# Mutations in an antibody Fv against PTS galactitol transporter subunit IIB

The target was PTS galactitol transporter subunit IIB from the Terrabacteria group.

Target sequence: MKTIVVACGGGVATSQTCAVKLADLLEKNGISPSEFRIEAININSMPQYEKVADIYVSICGEGEKEFDLPTFNGVPFITGMGAEEELQKILEEFRK

Starting Fv, numbered sequentially along each chain: VH: QVQLQESGPGLVKPSETLSLTCTVSGFSVTDYHWHWVRQAPGKGLEWLGVIIHTGKEYYNTPFTSRLTISVDTSKNQFSLKLSSVTAADTAVYYCARVDQGSLDHWGQGTLVTVSS VL: EIVLTQSPDFQSVTPKEKVTITCRASQSVDRYLHWYQQKPDQSPKLLIKHASTLESGIPSRFSGSGSGTDFTLTINSLEAEDAATYYCQQSDKMPFTFGQGTKLEIK

Structure prediction before any mutation:
């Protein structure tokens, strides 16, 4: 089981948008729902999750890389542009 | 409750710039993604573009050279500018909120006529 | 760009009957397909999100199904107030696109 945290400095709704699409893409690519949990949070809650998360997906702008975790860009999952490329990076991390 | 209201001139001359503002209440413009959609009289819906929470803009292909979408966080507004308009740009213009890909809240729409 | 094709363009229907409208995408949009209702001189209203999820406040006679390229909106027992134009819209990939619309009229 891997814990993926999706976070933004804005409202949680933006993080949830990314989380829904990422979960669907992981399942479509052969990752069982039992192998992951995605938590969509406001970035202010991130310190509570940093110790338990395995993967951080950032939707906040450039320069917001303050956590010691494998970090990926969530914006492609919102726009659909570049989503496959970013997904492959996440799948490589997931299979470690 | 979330409310969106378009404002701007209803008549624009050909070759000039169409400029509209959407005022948002009930939510901060930084919490969601805000889109522009238009509908020519008697026609279907056409997606124009979006500004996402990072400030990046994405436009429908025919509009990439003419369309600018911007946000004013201090006024809780976002705006559309469409340059070099023709009669084909006559339409009802809507602003809308997108949540997880669906347009769940729409403004009432404003008709913009492009005419000499 | 992903093209959405609706069928039929127009349908005249009798109240209480079942109505089916289809939307076909030119490439897979997974479940990221949404349905809207638009009455004359009104803004569109979201009915169904993510192919099959009913929006809050929408009557249960509306339902959606499908994934990938083929989607269906069903009105199980048509009411007079359902006379409107219906649009599908995809959000799988920007630019977002709409179907051309299906107009329903009441006999």
């Amino acid at each position: 089981m891997k814990t993926i945290v999706v976070a933004c400095g804005g409202g949680v709704a933006t993080s949830q948008t990314c989380a829904v699409k990422l979960a669907d893409l992981l399942e479509k690519n052969g990752i069982s729902p039992s192998e992951f949990r995605i938590e969509a949070i406001n970035i202010n809650s991130m310190p509570q999750y940093e110790k338990v998360a395995d993967i951080y997906v950032s939707i906040c702008g450039e320069g917001e890389k303050e956590f010691d975790l494998p970090t990926f860009n969530g914006v492609p999952f919102i726009t659909g542009m570049g989503a496959e490329e970013e997904l492959q990076k996440i799948l490589e991390e997931f299979r470690k | 409750q979330v409310q969106l209201q378009e404002s701007g001139p209803g008549l624009v001359k050909p070759s000039e710039t169409l400029s509209l503002t959407c005022t948002v209440s009930g939510f901060s413009v930084t919490d969601y993604h805000w889109h522009w959609v238009r509908q020519a009289p008697g026609k279907g819906l056409e997606w124009l573009g979006v500004i996402i929470h990072t400030g990046k803009e994405y436009y429908n292909t025919p509009f990439t050279s003419r369309l600018t979408i911007s946000v004013d966080t201090s006024k809780n507004q976002f705006s559309l500018k469409l340059s070099s308009v023709t009669a084909a740009d006559t339409a009802v213009y809507y602003c809308a909120r997108v949540d997880q890909g669906s347009l769940d809240h729409w403004g009432q729409g404003t008709l913009v006529t492009v005419s000499s | 760009e992903i093209v959405l094709t609706q069928s039929p363009d127009f349908q005249s229907v009798t109240p209480k009957e079942k109505v089916t409208i289809t939307c076909r995408a030119s490439q897979s949009v997974d479940r990221y397909l949404h349905w809207y209702q638009q009455k004359p001189d009104q803004s569109p209203k979201l009915l169904i999100k993510h192919a099959s999820t009913l929006e809050s406040g929408i009557p249960s006679r509306f339902s959606g199904s499908g994934s990938g390229t083929d989607f269906t909106l069903t009105i199980n027992s048509l009411e007079a107030e359902d006379a409107a134009t219906y649009y599908c819209q995809q959000s799988d990939k920007m630019p977002f696109t709409f179907g051309q619309g299906t107009k329903l009229e009441i006999k």

All structures and binding effects described here were computed rather than measured.

## Variant 1: VL D30->P

The starting design served as the first reference. In its CDR-L1, VL D30 lay near the like-charged target D24, and this mutation replaced it with proline. Relative to the reference, the variant reduced predicted binding and was set aside.

The complex could not be modelled reliably, so no contacts explained the loss. Proline restricts the backbone and may have distorted the loop, outweighing any relief from charge repulsion.

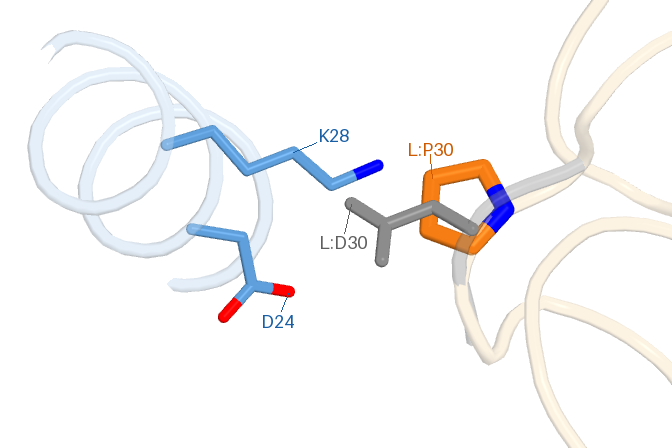
VL D30->P near target D24 and K28, with the old side chain in gray, the new one in orange and target residues in blue. Throughout, dashed lines are the polar contacts of just the one model drawn; the discussion ignores those that don't recur across predictions.

## Variant 2: VH Y58->W

VH Y58 in CDR-H2 rested against target T79 and M81. With tryptophan in its place, the variant underperformed the reference in predicted binding and was discarded.

The position of the new side chain remained uncertain. One possibility was that the larger indole ring did not fit the space that tyrosine had occupied.

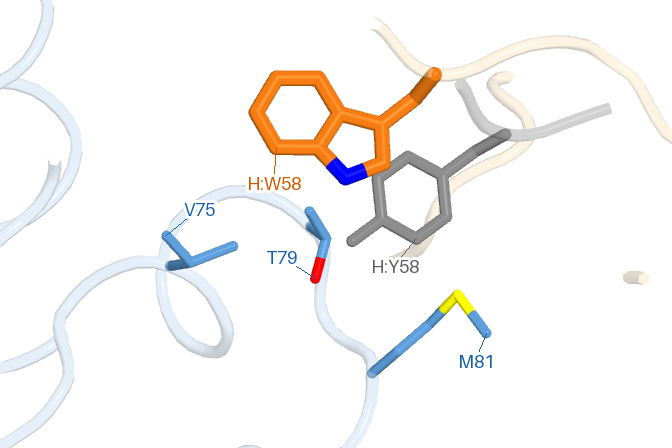
VH Y58->W with target V75, T79 and M81.

## Variant 3: VH Y32->G

Glycine replaced VH Y32, a CDR-H1 residue that lay against target A13. Predicted affinity decreased, and the reference stayed as it was.

No dependable binding geometry emerged. Glycine both removes the side chain and frees the backbone, so the cost may have come from a looser loop as much as from the missing ring.

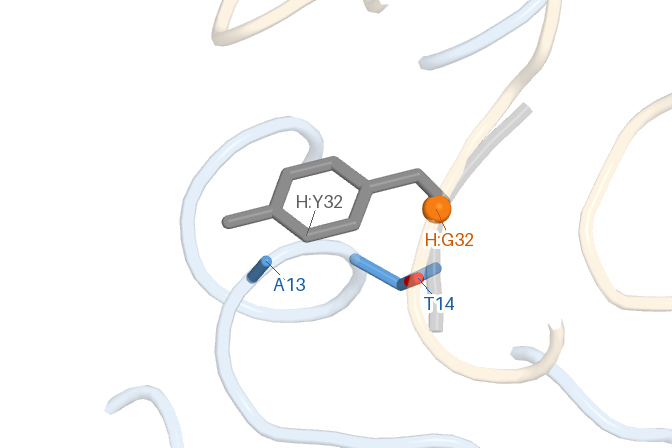
VH Y32->G beside target A13 and T14.

## Variant 4: VL M94->Q

In CDR-L3, VL M94 touched target T79 and shared a backbone-to-backbone hydrogen bond with it. The verdict on changing it to glutamine was reduced predicted binding, so methionine stayed.

The model gave no trustworthy view of the new contacts. Glutamine is similar in length to methionine but more polar, and the starting interface may have had too little support elsewhere to absorb that change.

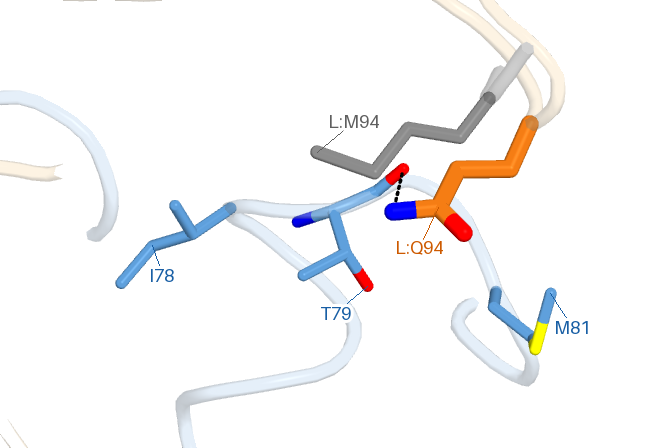
VL M94->Q with target I78, T79 and M81.

## Variant 5: VH H33->L

VH H33 in CDR-H1, which packed against target I78, was changed to leucine. This variant was a keeper, predicted to bind far better, and it became the reference.

VH L33 only grazed target T14 and I78. Meanwhile, VH H53 shifted its packing from target T14 to C60, and VH Q100 no longer leaned on target T17. These contacts did not readily explain so large a gain. A nonpolar side chain may have suited the neighbourhood of target I78 better than histidine, whose polar ring is costly to bury without hydrogen-bond partners.

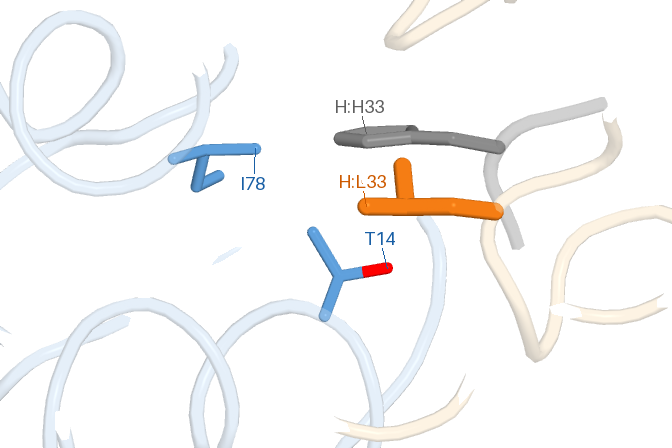
VH H33->L near target T14 and I78.

## Variant 6: VH G101->F

Phenylalanine replaced VH G101, a CDR-H3 residue that had no persistent contact with the target. Computed affinity showed a large improvement over the reference. The new reference carried VH H33->L + VH G101->F.

The ring settled against target T17, K21 and I78, while VH H53 lost its hydrogen bond to the backbone of target I59. Phenylalanine probably filled an empty space between helical segments, covering the threonine methyl group, the hydrocarbon stem of lysine and the isoleucine side chain. That burial apparently more than repaid the lost bond.

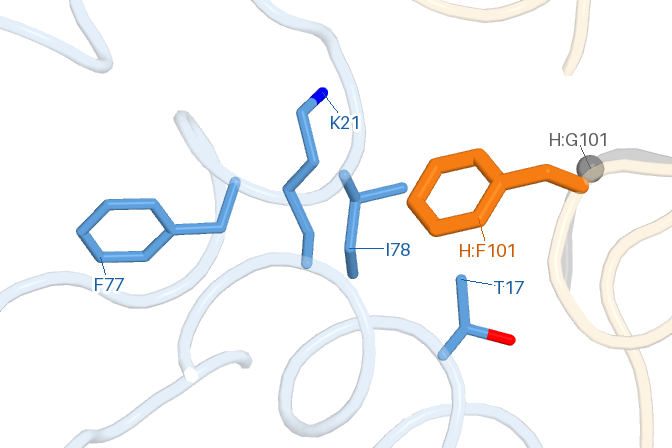
VH G101->F with target T17, K21, F77 and I78.

## Variant 7: VL Y32->I

VL Y32 in CDR-L1 lay against target K21 and formed a hydrogen bond with target D24. The effect of isoleucine here was to reduce predicted binding sharply, and tyrosine was retained.

VL I32 made no lasting contact. The salt bridge from VL R31 to target D24 also disappeared, as did the backbone hydrogen bond from VL D92 to target K21. VH H53 left target C60, although VH L33 gained packing against target T14. A short, branched side chain probably could not reach the helix as the ring had, leaving neighbouring interactions unsupported.

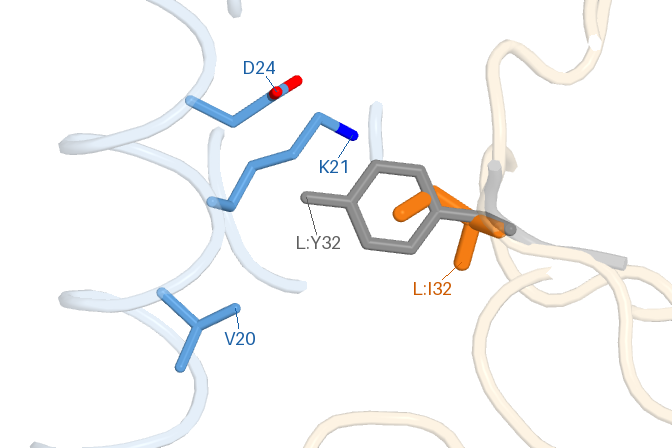
VL Y32->I with target V20, K21 and D24.

## Variant 8: VL D30->A

In the current reference, VL D30 formed a salt bridge with target K28. The alanine variant roughly matched the reference in predicted binding and was not carried forward.

VL A30 did not engage the target steadily, while VH H53 regained its hydrogen bond to the backbone of target I59. The salt bridge seemed to contribute little overall, as is common when water competes for both charges.

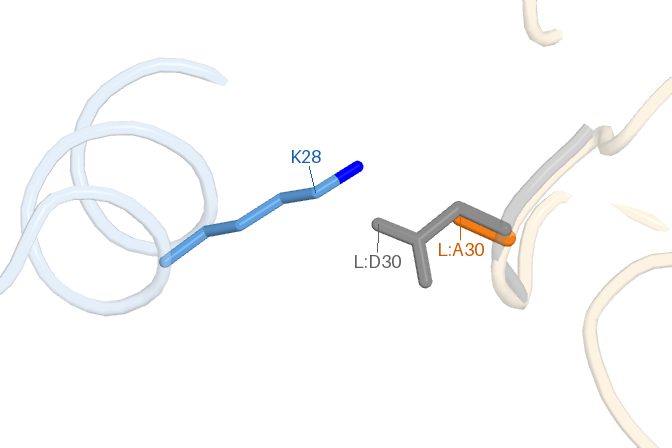
VL D30->A near target K28.

## Variant 9: VL R31->Y

Tyrosine replaced VL R31, the CDR-L1 residue that made a salt bridge with target D24. Modelled affinity decreased relative to the reference, which kept its arginine.

VL Y31 pressed against target D24 and hydrogen-bonded to it, so the position still made contact. The bulky, neutral ring may have partly shielded the carboxylate from water without balancing its charge.

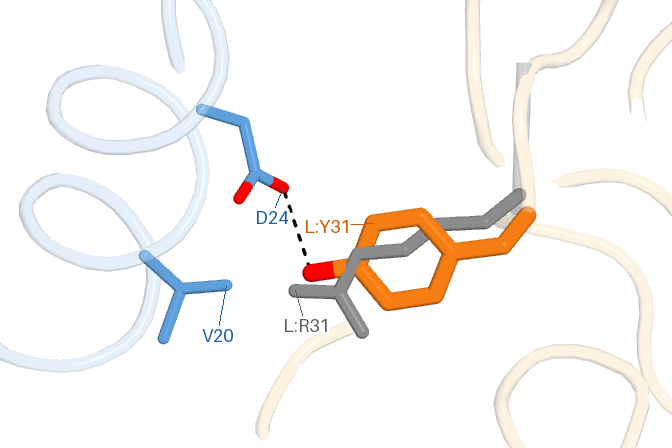
VL R31->Y beside target V20 and D24.

## Variant 10: VH V98->E

VH V98 in CDR-H3 had no consistent contact with the target. The verdict on glutamate at this position was improved predicted binding, and the reference became VH H33->L + VH V98->E + VH G101->F.

VH E98 merely brushed target T17, and the clearer changes lay in CDR-H1. VH D31 now packed against target G11 and A13 and hydrogen-bonded to the backbone of the latter, while VH T30 lost a backbone-to-backbone bond with target G11. The benefit was therefore plausibly indirect, arising from a better seating of the neighbouring loop.

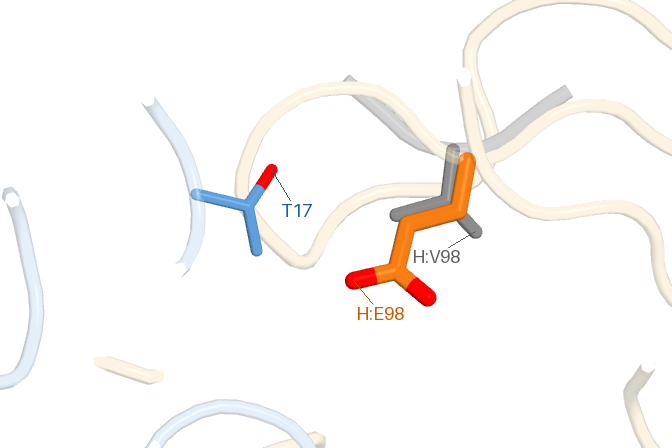
VH V98->E near target T17.

## Variant 11: VL M94->Q

Glutamine was again substituted for VL M94, which still had its packing and backbone hydrogen bond with target T79. The variant brought essentially no gain and no loss in predicted binding, and the reference stood.

VL Q94 preserved both interactions and also reached target M81, which VH Y58 ceased to touch. The same mutation had been unfavorable in the starting design. The intervening VH mutations may have secured the interface enough to tolerate it, particularly as a backbone bond requires no specific side chain.

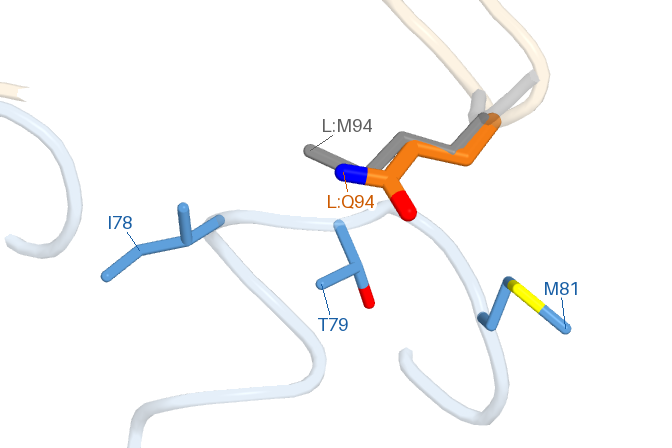
VL M94->Q alongside target I78, T79 and M81.

## Variant 12: VH F101->L

VH F101, by now in contact with target T17, V20, K21 and I78, was changed to leucine. Computed affinity declined from that of the reference, so phenylalanine remained.

VH L101 held on to target T17 alone, and VH D31 lost its packing against target G11 and A13 along with its bond to the A13 backbone. Hydrophobicity alone appeared insufficient. The site probably needed the reach and broad face of the ring to span both helical segments.

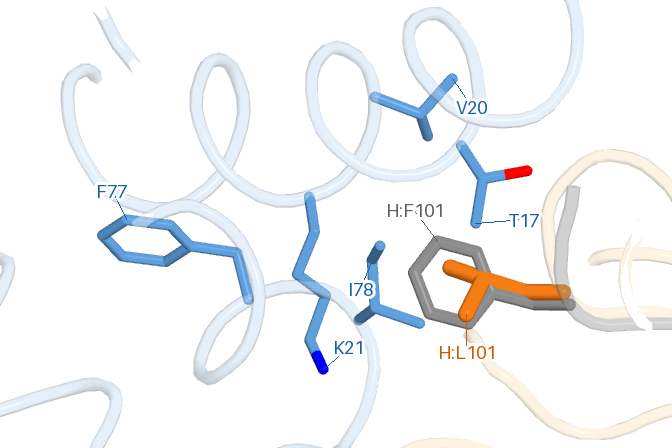
VH F101->L with target T17, V20, K21, F77 and I78.

## Variant 13: VL Y32->G

This mutation removed the VL Y32 side chain, which rested on target K21 and hydrogen-bonded to target D24. It greatly reduced predicted binding relative to the reference and was rejected.

The Fv could not be placed on the target with confidence. Together with the isoleucine result, the loss suggested that the ring was an important support, although added loop flexibility could also have contributed.

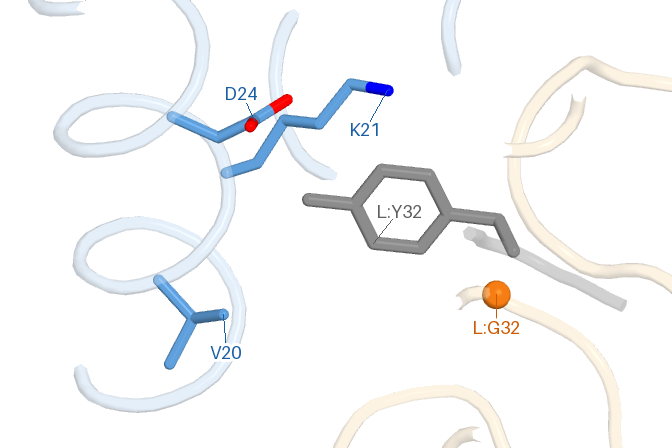
VL Y32->G near target V20, K21 and D24.

## Variant 14: VL R31->T

Threonine replaced VL R31, the salt-bridge partner of target D24. The variant stood about level with the reference in predicted binding and was not adopted.

VL T31 had no stable contact with the target. VL D30 came close to the like-charged target D24, and VH Y58 lost its packing against target V75. The salt bridge thus appeared dispensable, which suggested that the earlier penalty for tyrosine came from introducing the ring more than from removing the charge.

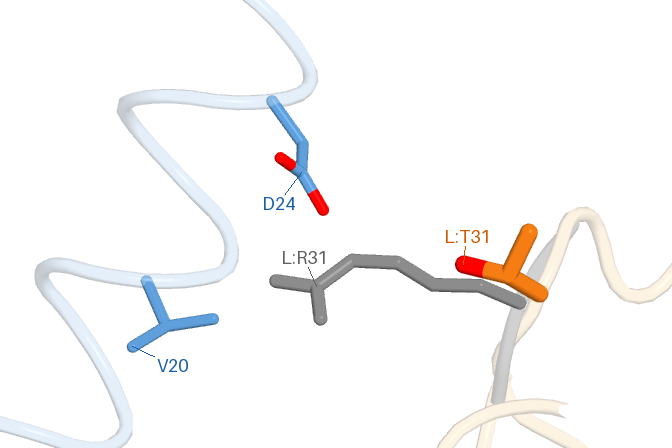
VL R31->T with target V20 and D24.

## Variant 15: VL Y32->W

VL Y32, with its packing against target K21 and hydrogen bond to target D24, was next changed to tryptophan. Predicted affinity was approximately maintained, and the reference kept tyrosine.

The indole lay across target V20, K21 and D24 without forming the hydrogen bond. Since tryptophan was tolerated where isoleucine and glycine were not, the likely requirement was a large aromatic face against the helix. Broader packing may have compensated for the missing hydroxyl.

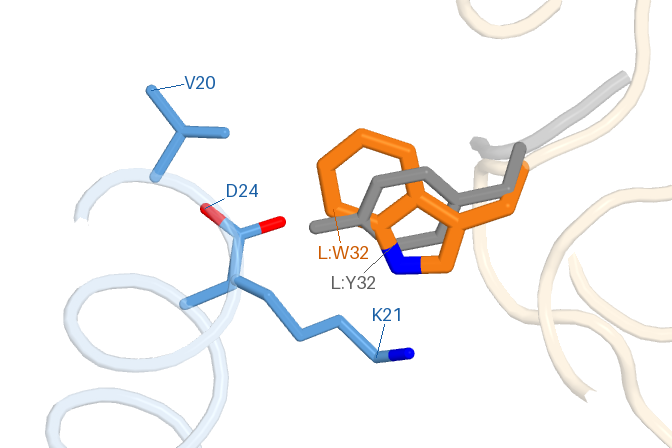
VL Y32->W beside target V20, K21 and D24.

## Variant 16: VL D30->W

Tryptophan replaced VL D30, which was paired with target K28 in a salt bridge. The verdict was essentially unchanged predicted binding, and aspartate stayed.

VL W30 leaned on target D24 instead. Tolerance of both alanine and tryptophan suggested a permissive position at the edge of the interface. It also fitted a backbone explanation for the proline result, although proline had been tried only in the starting design.

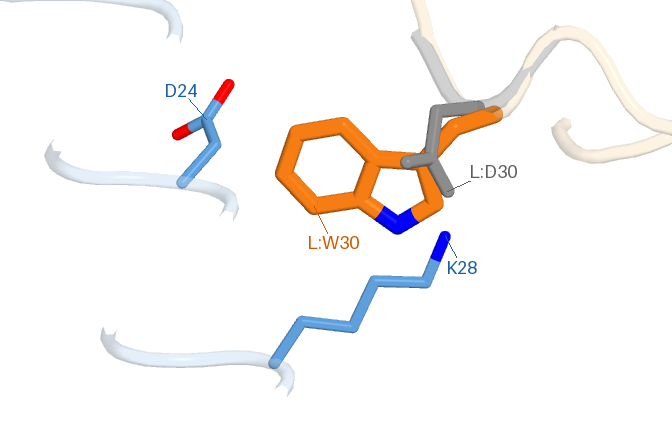
VL D30->W with target D24 and K28.

## Variant 17: VH Y32->E

VH Y32, still resting against target A13, was changed to glutamate. Computed affinity showed no clear departure from the reference, and the mutation was not retained.

VH E32 made only glancing contact with target A13, and VH D31 lost its packing against target G11 and A13 and its bond to the A13 backbone. New packing of VH I52 against target T14 and of VL D30 against target K28 may have offset these losses. The ring seemed unnecessary in this background, so the earlier glycine penalty could have reflected flexibility or the less secure starting interface.

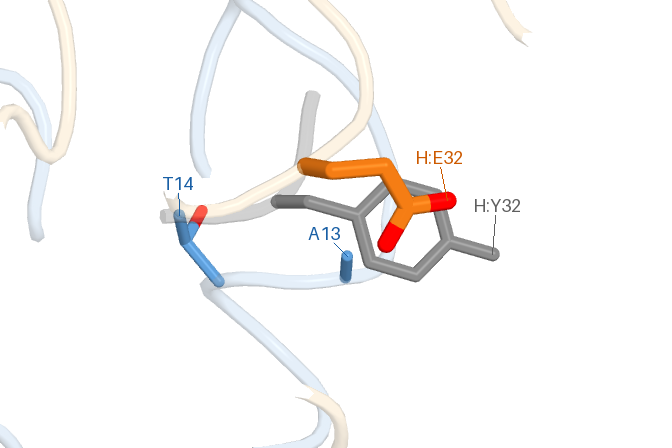
VH Y32->E near target A13 and T14.

## The final design: VH H33->L + VH V98->E + VH G101->F

Variant 10 was the best design overall. It was predicted to bind far better than the starting Fv, and its interface was modelled with confidence.

Final sequence: VH: QVQLQESGPGLVKPSETLSLTCTVSGFSVTDYLWHWVRQAPGKGLEWLGVIIHTGKEYYNTPFTSRLTISVDTSKNQFSLKLSSVTAADTAVYYCAREDQFSLDHWGQGTLVTVSS VL: EIVLTQSPDFQSVTPKEKVTITCRASQSVDRYLHWYQQKPDQSPKLLIKHASTLESGIPSRFSGSGSGTDFTLTINSLEAEDAATYYCQQSDKMPFTFGQGTKLEIK

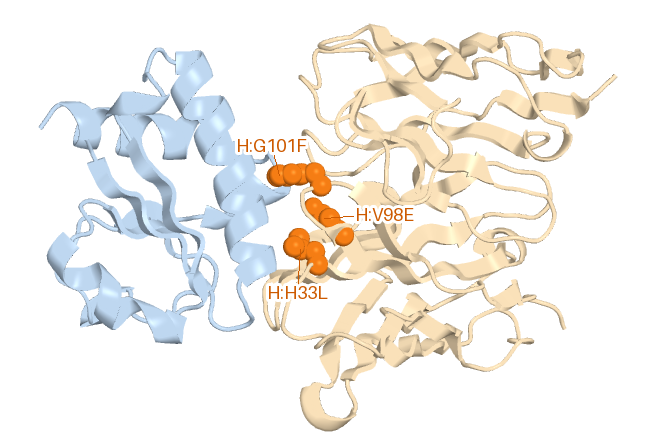
The final complex, with the target in pale blue, the Fv in pale orange and the side chains that differ from the start as orange spheres.

## What the predictions favored against this target

The predictions chiefly favored nonpolar and aromatic side chains against the target's helical surface. The largest gains came from leucine at VH 33, beside target T14, and phenylalanine at VH 101, spanning target T17, V20, K21 and I78. VL 32 needed a large aromatic residue, tyrosine or tryptophan, against target K21 and D24. Glutamate at VH 98 added a further gain, probably by influencing how CDR-H1 met target G11 and A13.

Around this core, VH Y58 covered target V75, T79 and M81, and the backbone of VL 94 bonded to target T79. VL D92 paired with target K21, although its importance was not tested. The salt bridges from VL 30 and VL 31 could each be given up with little predicted effect.

The predictions disfavored isoleucine or glycine at VL 32, a smaller side chain at VH 101 and tyrosine at VL 31. In the starting design, they also disfavored proline at VL 30, glycine at VH 32, tryptophan at VH 58 and glutamine at VL 94. That glutamine was later tolerated, so a mutation's predicted effect had to be judged together with the interface around it.